# Side-chain changes in a nanobody designed against SdhE

The target is SdhE, an assembly factor that helps attach the FAD cofactor to succinate dehydrogenase. The site on it combines helical surfaces with loop residues, most of them near the C-terminus.

Target sequence: MDDGASALPPLSRLRWLCRRGMKELDVMLEAYLARAWETASQDEKQAFVRLLDRQDPELWDWLTGRTEPEERDLAHVVSRIRQPYAD

Starting nanobody (VHH): EVQLVESGGGLVQAGGSLRLSCAASGFTFTPASMGWYRQAPGKQRVVVASIGPGFLTRYPDSVKGRFTISRDNAKNTVYLQMNSLKPEDTAVYYCAKIDPVTLRVDHWGQGTQVTVSS

Backbone model:
Amino acid sequence: MDDGASALPPLSRLRWLCRRGMKELDVMLEAYLARAWETASQDEKQAFVRLLDRQDPELWDWLTGRTEPEERDLAHVVSRIRQPYAD
Amino acid sequence: EVQLVESGGGLVQAGGSLRLSCAASGFTFTPASMGWYRQAPGKQRVVVASIGPGFLTRYPDSVKGRFTISRDNAKNTVYLQMNSLKPEDTAVYYCAKIDPVTLRVDHWGQGTQVTVSS
Repeated sequence: MDDGASALPPLSRLRWLCRRGMKELDVMLEAYLARAWETASQDEKQAFVRLLDRQDPELWDWLTGRTEPEERDLAHVVSRIRQPYAD
Repeated sequence: EVQLVESGGGLVQAGGSLRLSCAASGFTFTPASMGWYRQAPGKQRVVVASIGPGFLTRYPDSVKGRFTISRDNAKNTVYLQMNSLKPEDTAVYYCAKIDPVTLRVDHWGQGTQVTVSS
């Protein structure tokens, strides 16, 4: 019953939840899922699932750096989504 | 189709400054990671700056403190401010789009020549 609090949605549901209808959000969330989900820690995965529950305007402000989440685990996963890599 | 068009290169004396611009089109710009690379004659193309969608930046030690990458999402444009230029900064500079899944460059601009005279 309460094992659901630590259980993660299946990947197919995560892909569905990442499709917000705003193409900028869709690109960022889907790219994170494709590159980072498999190797992310349990805590990061749980934070990402909670991030997907937020409304698009708040999420967009976080991902573009206009505001920051107050909760440290959300702030961490937001930083992982917007990393500037090229190597 | 993805297009990246660099401008702002030229000849400058050592110690001088240049600002490069890269106009981007053909893709969703705001969530993209972008970079500036350079290639000196006979050398490999190497990164000199990258910027993510959240404006986080990375620089190699060779340019840190002298070069600044920035982006203007309203104009779909990436900039490279280059200060305290040295002759070793002479190269063709390329704008790059970074694939959000592989984190490798998937499209290059045509390049703009920067020449720093001693």

All structures and binding outcomes here are computational estimates, and none has been measured. Residues are numbered sequentially along each chain, without an antibody numbering scheme. Each round makes one mutation in the best nanobody so far, called the incumbent, and compares the two.

## Round 1: Pro31→Leu

Q: What does leucine do in place of Pro31 in CDR1?

A: Predicted affinity increases greatly, and this variant becomes the incumbent. Proline lies against target Glu24, Val27 and Met28; leucine keeps the first two and trades Met28 for Lys23. The nanobody also shifts. Its Val47 now meets target Tyr85 and its Leu56 meets target Thr64 and Arg82, while its Thr28 leaves target Lys23 and Glu24 and its Thr30 leaves target Trp60. The benefit may come from this repositioning as well as from leucine's longer reach.

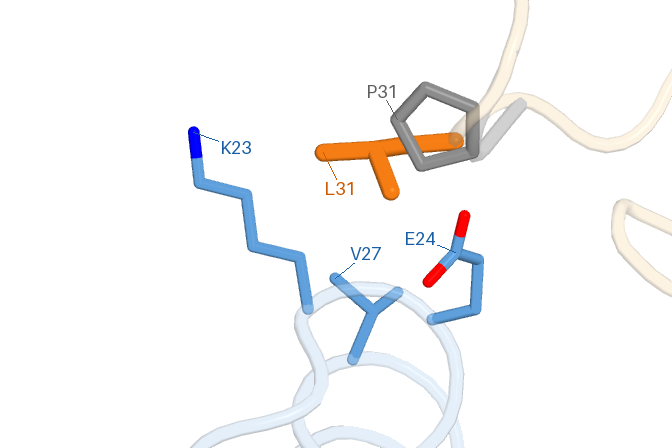
Pro31→Leu with the old binder laid onto the new pose, showing the old side chain in gray, the new in orange and target Lys23, Glu24 and Val27 in blue. The close-ups each come from a single predicted structure, whose polar contacts are dashed; the discussion ignores those that don't recur across predictions.

## Round 2: Leu103→Ile

Q: How does isoleucine compare with Leu103 in CDR3?

A: It underperforms badly in silico. Leucine nestles among target Arg35, Gln83, Tyr85 and Ala86, with a backbone-to-backbone hydrogen bond to Ala86. The isoleucine variant cannot be placed reliably, perhaps because branching next to the backbone disturbs that close fit.

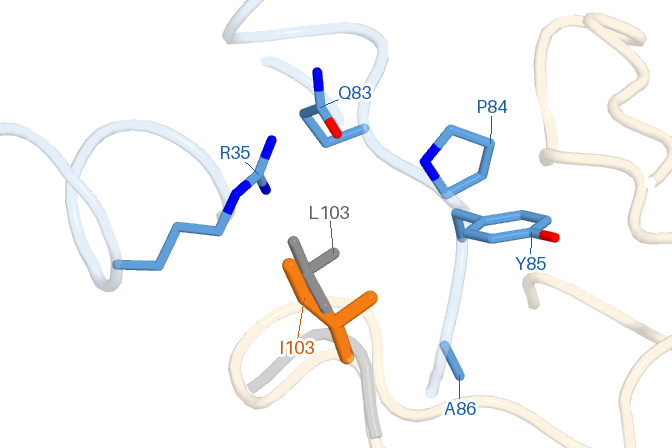
Leu103→Ile beside target Arg35 and Gln83 through Ala86.

## Round 3: Ser50→Met

Q: What follows when Ser50 in CDR2 becomes methionine?

A: The modelled interaction gets much weaker. Serine rests against target Tyr85, whereas methionine leaves the binding arrangement uncertain. There may be too little room for a long side chain.

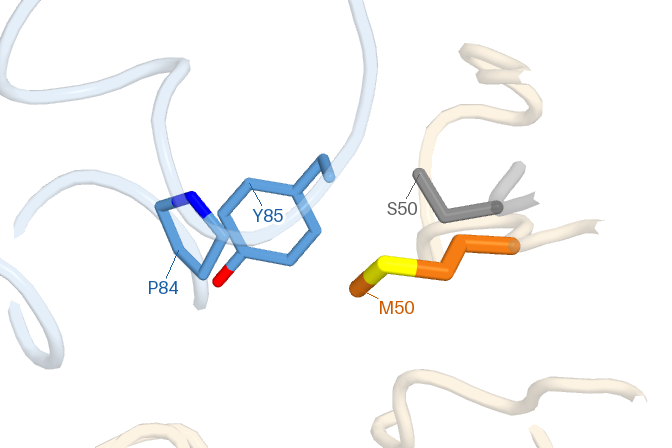
Ser50→Met near target Pro84 and Tyr85.

## Round 4: Arg58→Met

Q: Does exchanging Arg58 in CDR2 for methionine matter?

A: Predicted affinity is essentially unchanged, so the incumbent stays. Both side chains contact target Pro84, which suggests that the positive charge brings little net benefit here.

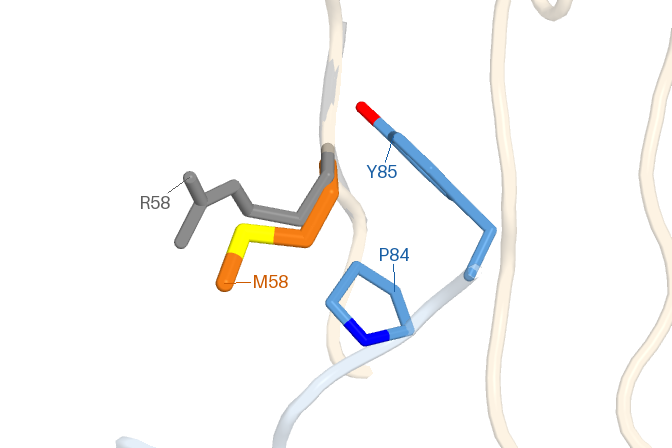
Arg58→Met with target Pro84 and Tyr85.

## Round 5: Arg58→Asn

Q: What about asparagine in place of Arg58?

A: The predicted effect is positive, and Asn58 joins Leu31 in the incumbent. Asparagine touches target Pro84 just as arginine does, so the contacts do not explain the gain. A short polar side chain may be less costly to hold in place than flexible arginine or methionine.

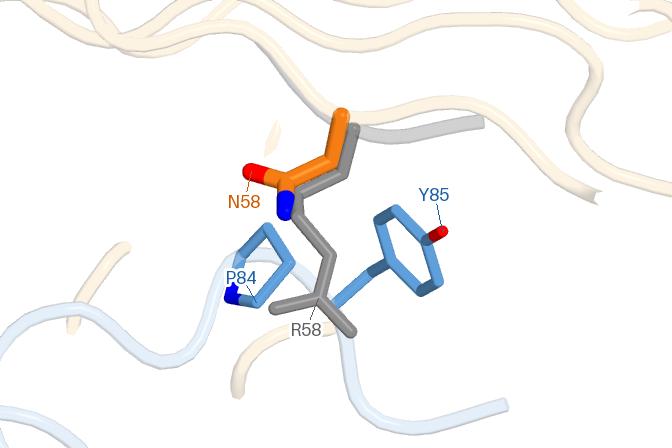
Arg58→Asn next to target Pro84 and Tyr85.

## Round 6: Arg104→Tyr

Q: How does the nanobody respond to tyrosine replacing Arg104 in CDR3?

A: Predicted affinity decreases sharply. Arginine only grazes target Ala86, and tyrosine finds no consistent partner. The nanobody moves, and its Leu56 loses target Thr64, so position 104 may matter indirectly by influencing how the binder sits.

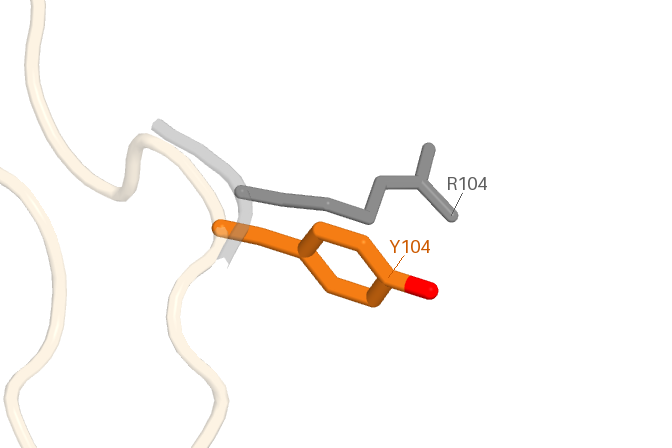
Arg104→Tyr with the old binder laid onto the new pose and no target residue near enough to draw.

## Round 7: Asn58→Leu

Q: What is the effect of turning Asn58 into leucine?

A: This variant is expected to be a far weaker binder. Both residues contact target Pro84, leaving the cause unclear. Since they are similar in size, asparagine's polarity or flat amide shape may be what counts.

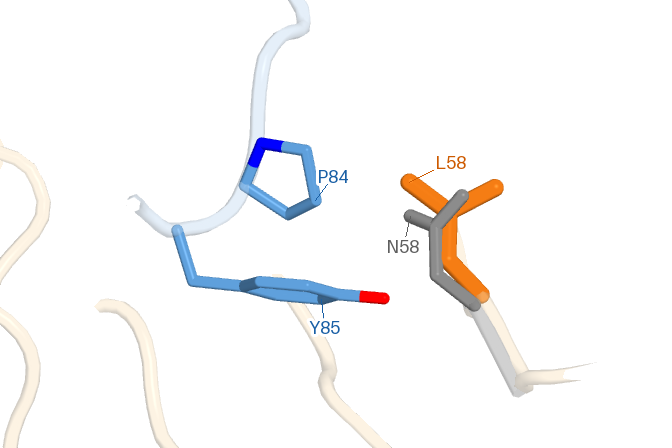
Asn58→Leu alongside target Pro84 and Tyr85.

## Round 8: Val101→Leu

Q: What happens when Val101 in CDR3 is lengthened to leucine?

A: The predicted effect is strongly negative. Valine sits against Ala31 and Ala34 on a target helix, while leucine yields no dependable pose. Alanines allow a close approach, and the extra carbon may spoil it.

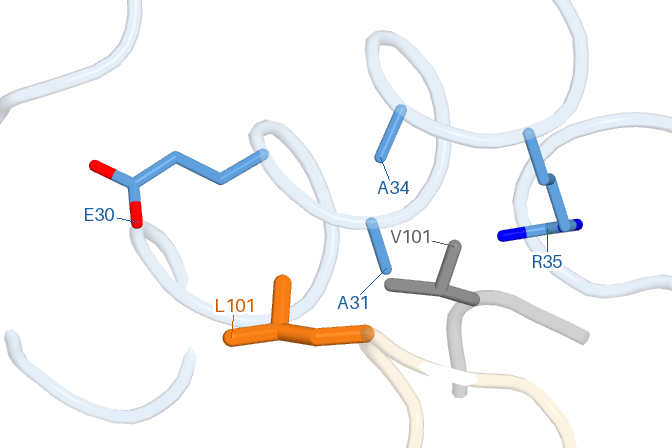
Val101→Leu by target Glu30, Ala31, Ala34 and Arg35.

## Round 9: Leu103→Met

Q: How does unbranched methionine fare in place of Leu103?

A: The modelled interaction weakens greatly. Leucine's contacts with target Arg35, Gln83, Tyr85 and Ala86 give way to an uncertain placement. Methionine is also hydrophobic, so that property alone seems insufficient.

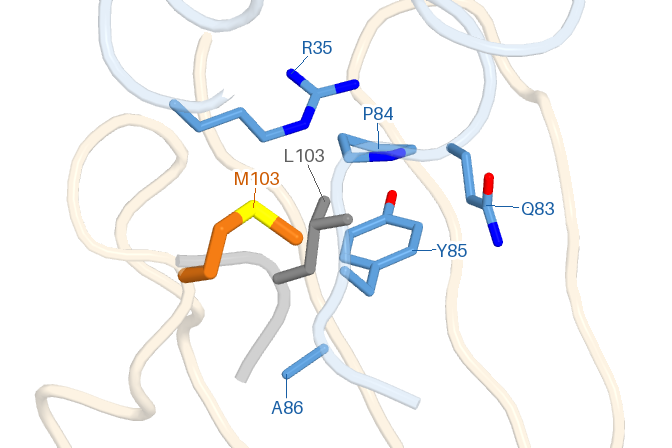
Leu103→Met with target Arg35 and Gln83 through Ala86.

## Round 10: Leu56→Ser

Q: What comes of swapping Leu56 in CDR2 for serine?

A: Predicted affinity falls steeply. Leucine spans target Thr64 and Arg82, but serine reaches only Arg82. New contacts appear, from binder Ser50 to target Pro84 and from binder Asn58 and Ile98 to target Tyr85, yet they apparently cannot replace leucine's nonpolar packing.

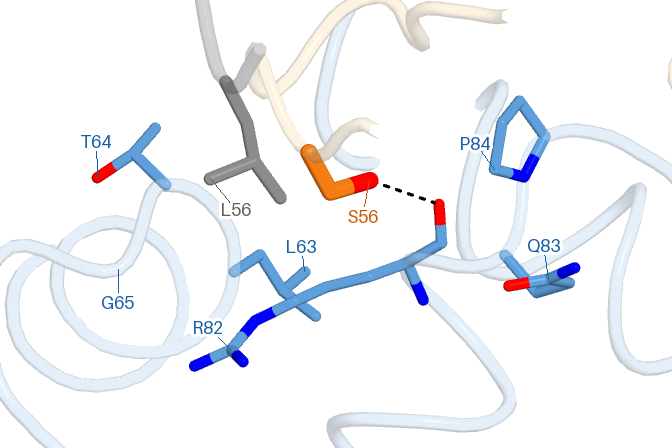
Leu56→Ser amid target Leu63 through Gly65 and Arg82 through Pro84.

## Round 11: Gly54→Leu

Q: What if Gly54 in CDR2 acquires a leucine side chain?

A: The variant is expected to be a weaker binder. Glycine just brushes target Trp60 and Thr64, whereas leucine engages both, along with target Glu24, Met28 and Leu63. More contact does not help here, possibly because it brings crowding or costs the loop glycine's backbone freedom.

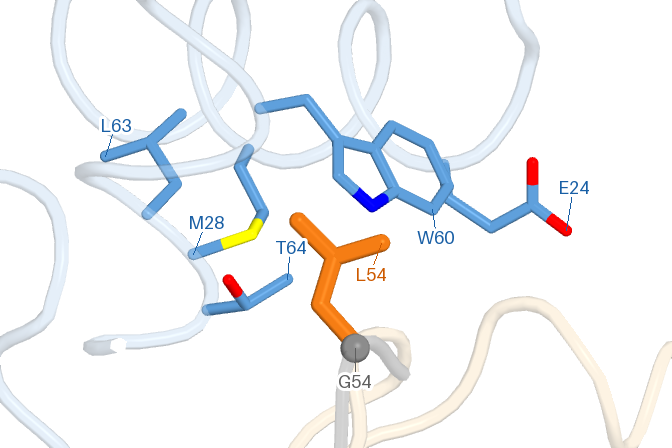
Gly54→Leu among target Glu24, Met28, Trp60, Leu63 and Thr64.

## Round 12: Pro100→Tyr

Q: How does tyrosine perform in place of Pro100 in CDR3?

A: It underperforms by a wide margin in silico. Proline lies on target Ala31, and its backbone hydrogen-bonds to target Arg35. With tyrosine, no trustworthy pose emerges. Both the added bulk and the loss of proline's rigidity could contribute.

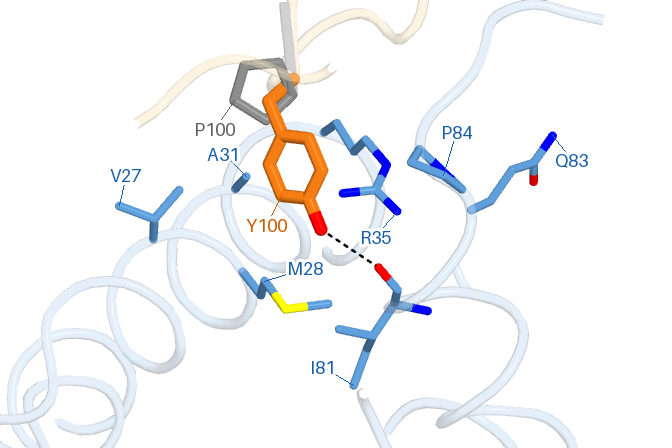
Pro100→Tyr with target residues including Val27, Met28, Ala31 and Arg35.

## Round 13: Asn58→Tyr

Q: What does aromatic tyrosine do as a substitute for Asn58?

A: Predicted affinity drops a long way. Asparagine contacts target Pro84, but the tyrosine variant has no well-defined placement. Together with the other substitutions here, this suggests a preference for a side chain that is both small and polar.

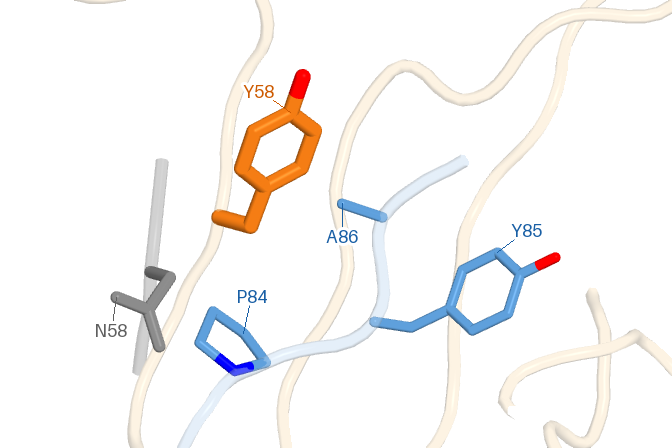
Asn58→Tyr near target Pro84, Tyr85 and Ala86.

## Round 14: Leu103→Tyr

Q: What results from changing Leu103 to tyrosine?

A: A much weaker binder is expected. The pose becomes unreliable, so neither leucine's packing nor its backbone hydrogen bond to target Ala86 can be assumed to survive. The ring may fit poorly between target Arg35 and Tyr85.

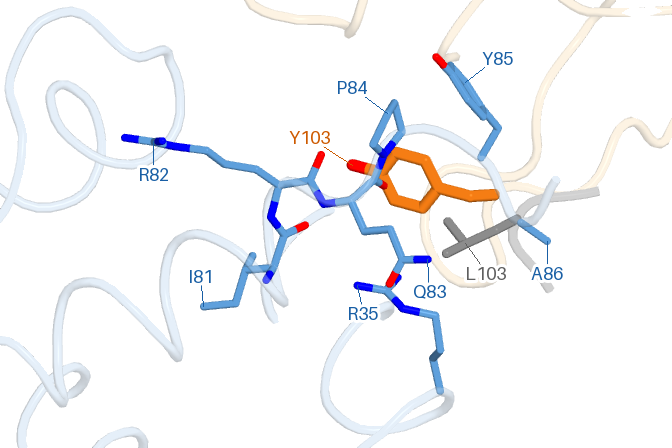
Leu103→Tyr laid onto the earlier design's pose, with target Arg35 and Ile81 through Ala86.

## Round 15: Ile98→Phe

Q: How does phenylalanine compare with Ile98 in CDR3?

A: The modelled interaction gets far weaker. Isoleucine makes only glancing contact with target Pro84, yet the phenylalanine variant cannot be positioned with confidence. That light contact hardly explains the loss; the larger ring might disturb the shape of CDR3.

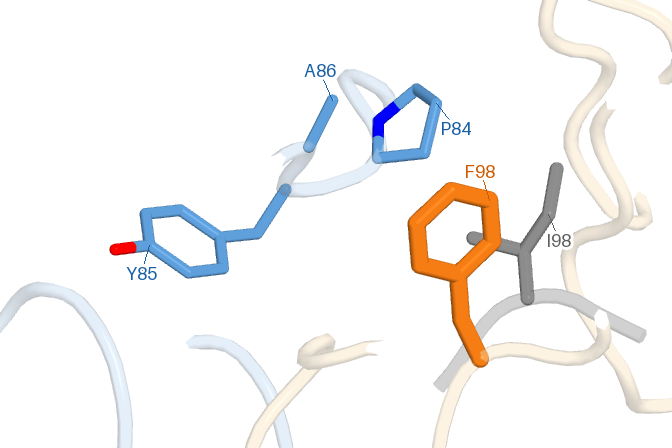
Ile98→Phe beside target Pro84, Tyr85 and Ala86.

## Round 16: Leu103→Arg

Q: What happens with charged arginine in place of Leu103?

A: The predicted effect is large and negative. Leucine's fit against target Arg35 and the C-terminal loop is replaced by an unresolved arrangement. Repulsion from Arg35 is possible, but uncharged replacements also do poorly, making shape the likelier common cause.

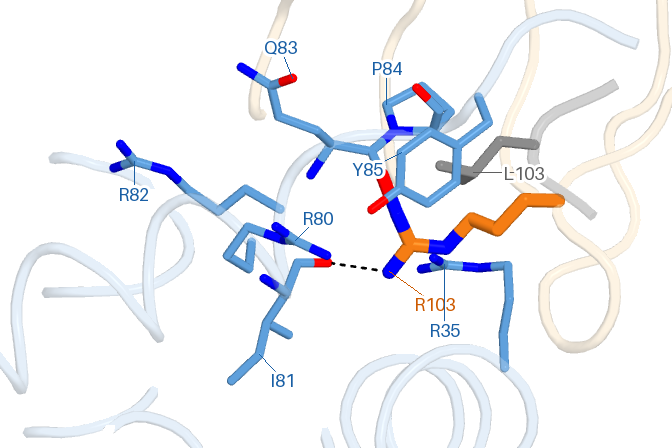
Leu103→Arg with target Arg35 and Arg80 through Tyr85.

## Round 17: Leu56→Tyr

Q: What does replacing Leu56 with tyrosine do?

A: Predicted affinity decreases, and the incumbent stays. Tyrosine keeps leucine's contacts with target Thr64 and Arg82 and adds target Gly65, so lost contacts are not the explanation. Given the larger loss with serine, spanning this patch seems useful, and an aliphatic side chain may do so more comfortably than a ring.

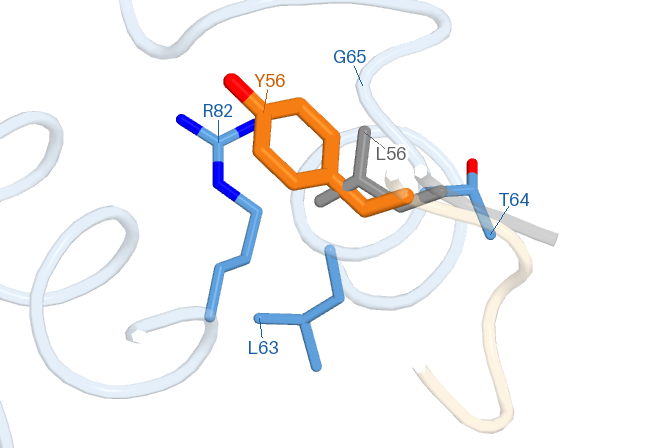
Leu56→Tyr near target Leu63, Thr64, Gly65 and Arg82.

## The resulting design

The best design in the series carries Pro31→Leu and Arg58→Asn. It is expected to be a much stronger binder than the starting nanobody, and its interface is modelled with moderate confidence.

Final sequence: EVQLVESGGGLVQAGGSLRLSCAASGFTFTLASMGWYRQAPGKQRVVVASIGPGFLTNYPDSVKGRFTISRDNAKNTVYLQMNSLKPEDTAVYYCAKIDPVTLRVDHWGQGTQVTVSS

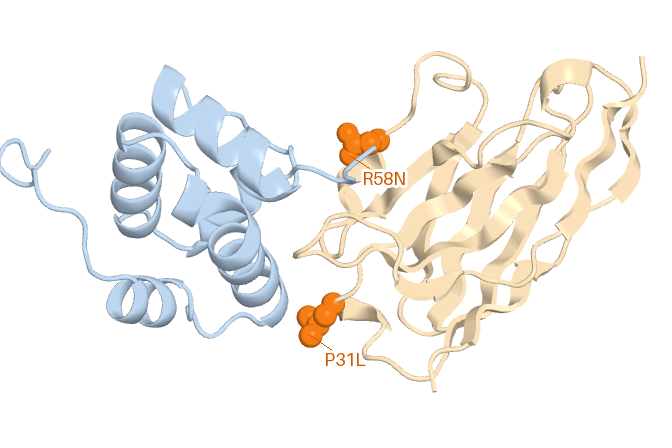
The whole final complex, with the target pale blue, the binder pale orange and the side chains that differ from the start as orange spheres.

## What SdhE wants from a binder

Against the target's helices, the predictions favor aliphatic side chains of particular sizes. Binder Leu31 meets target Lys23, Glu24 and Val27, and binder Leu56 bridges target Thr64 and Arg82. Binder Pro100 and Val101 together cover target Ala31 and Ala34, with the proline backbone hydrogen-bonded to target Arg35.

Along the target's C-terminal loop, they favor leucine at binder position 103, which combines packing with a backbone hydrogen bond and outranks every replacement tried. Small polar residues are preferred at binder positions 50 and 58: serine against target Tyr85 and asparagine against target Pro84. The binder's framework Val47 also contacts target Tyr85, though no alternative is tested.

The predictions argue against added bulk at binder positions 50, 54, 98, 100 and 101, against serine or tyrosine at 56, and against leucine or tyrosine at 58. They also favor keeping binder Gly54, Ile98 and Arg104, where even a residue with scant target contact proves sensitive to the substitution tried.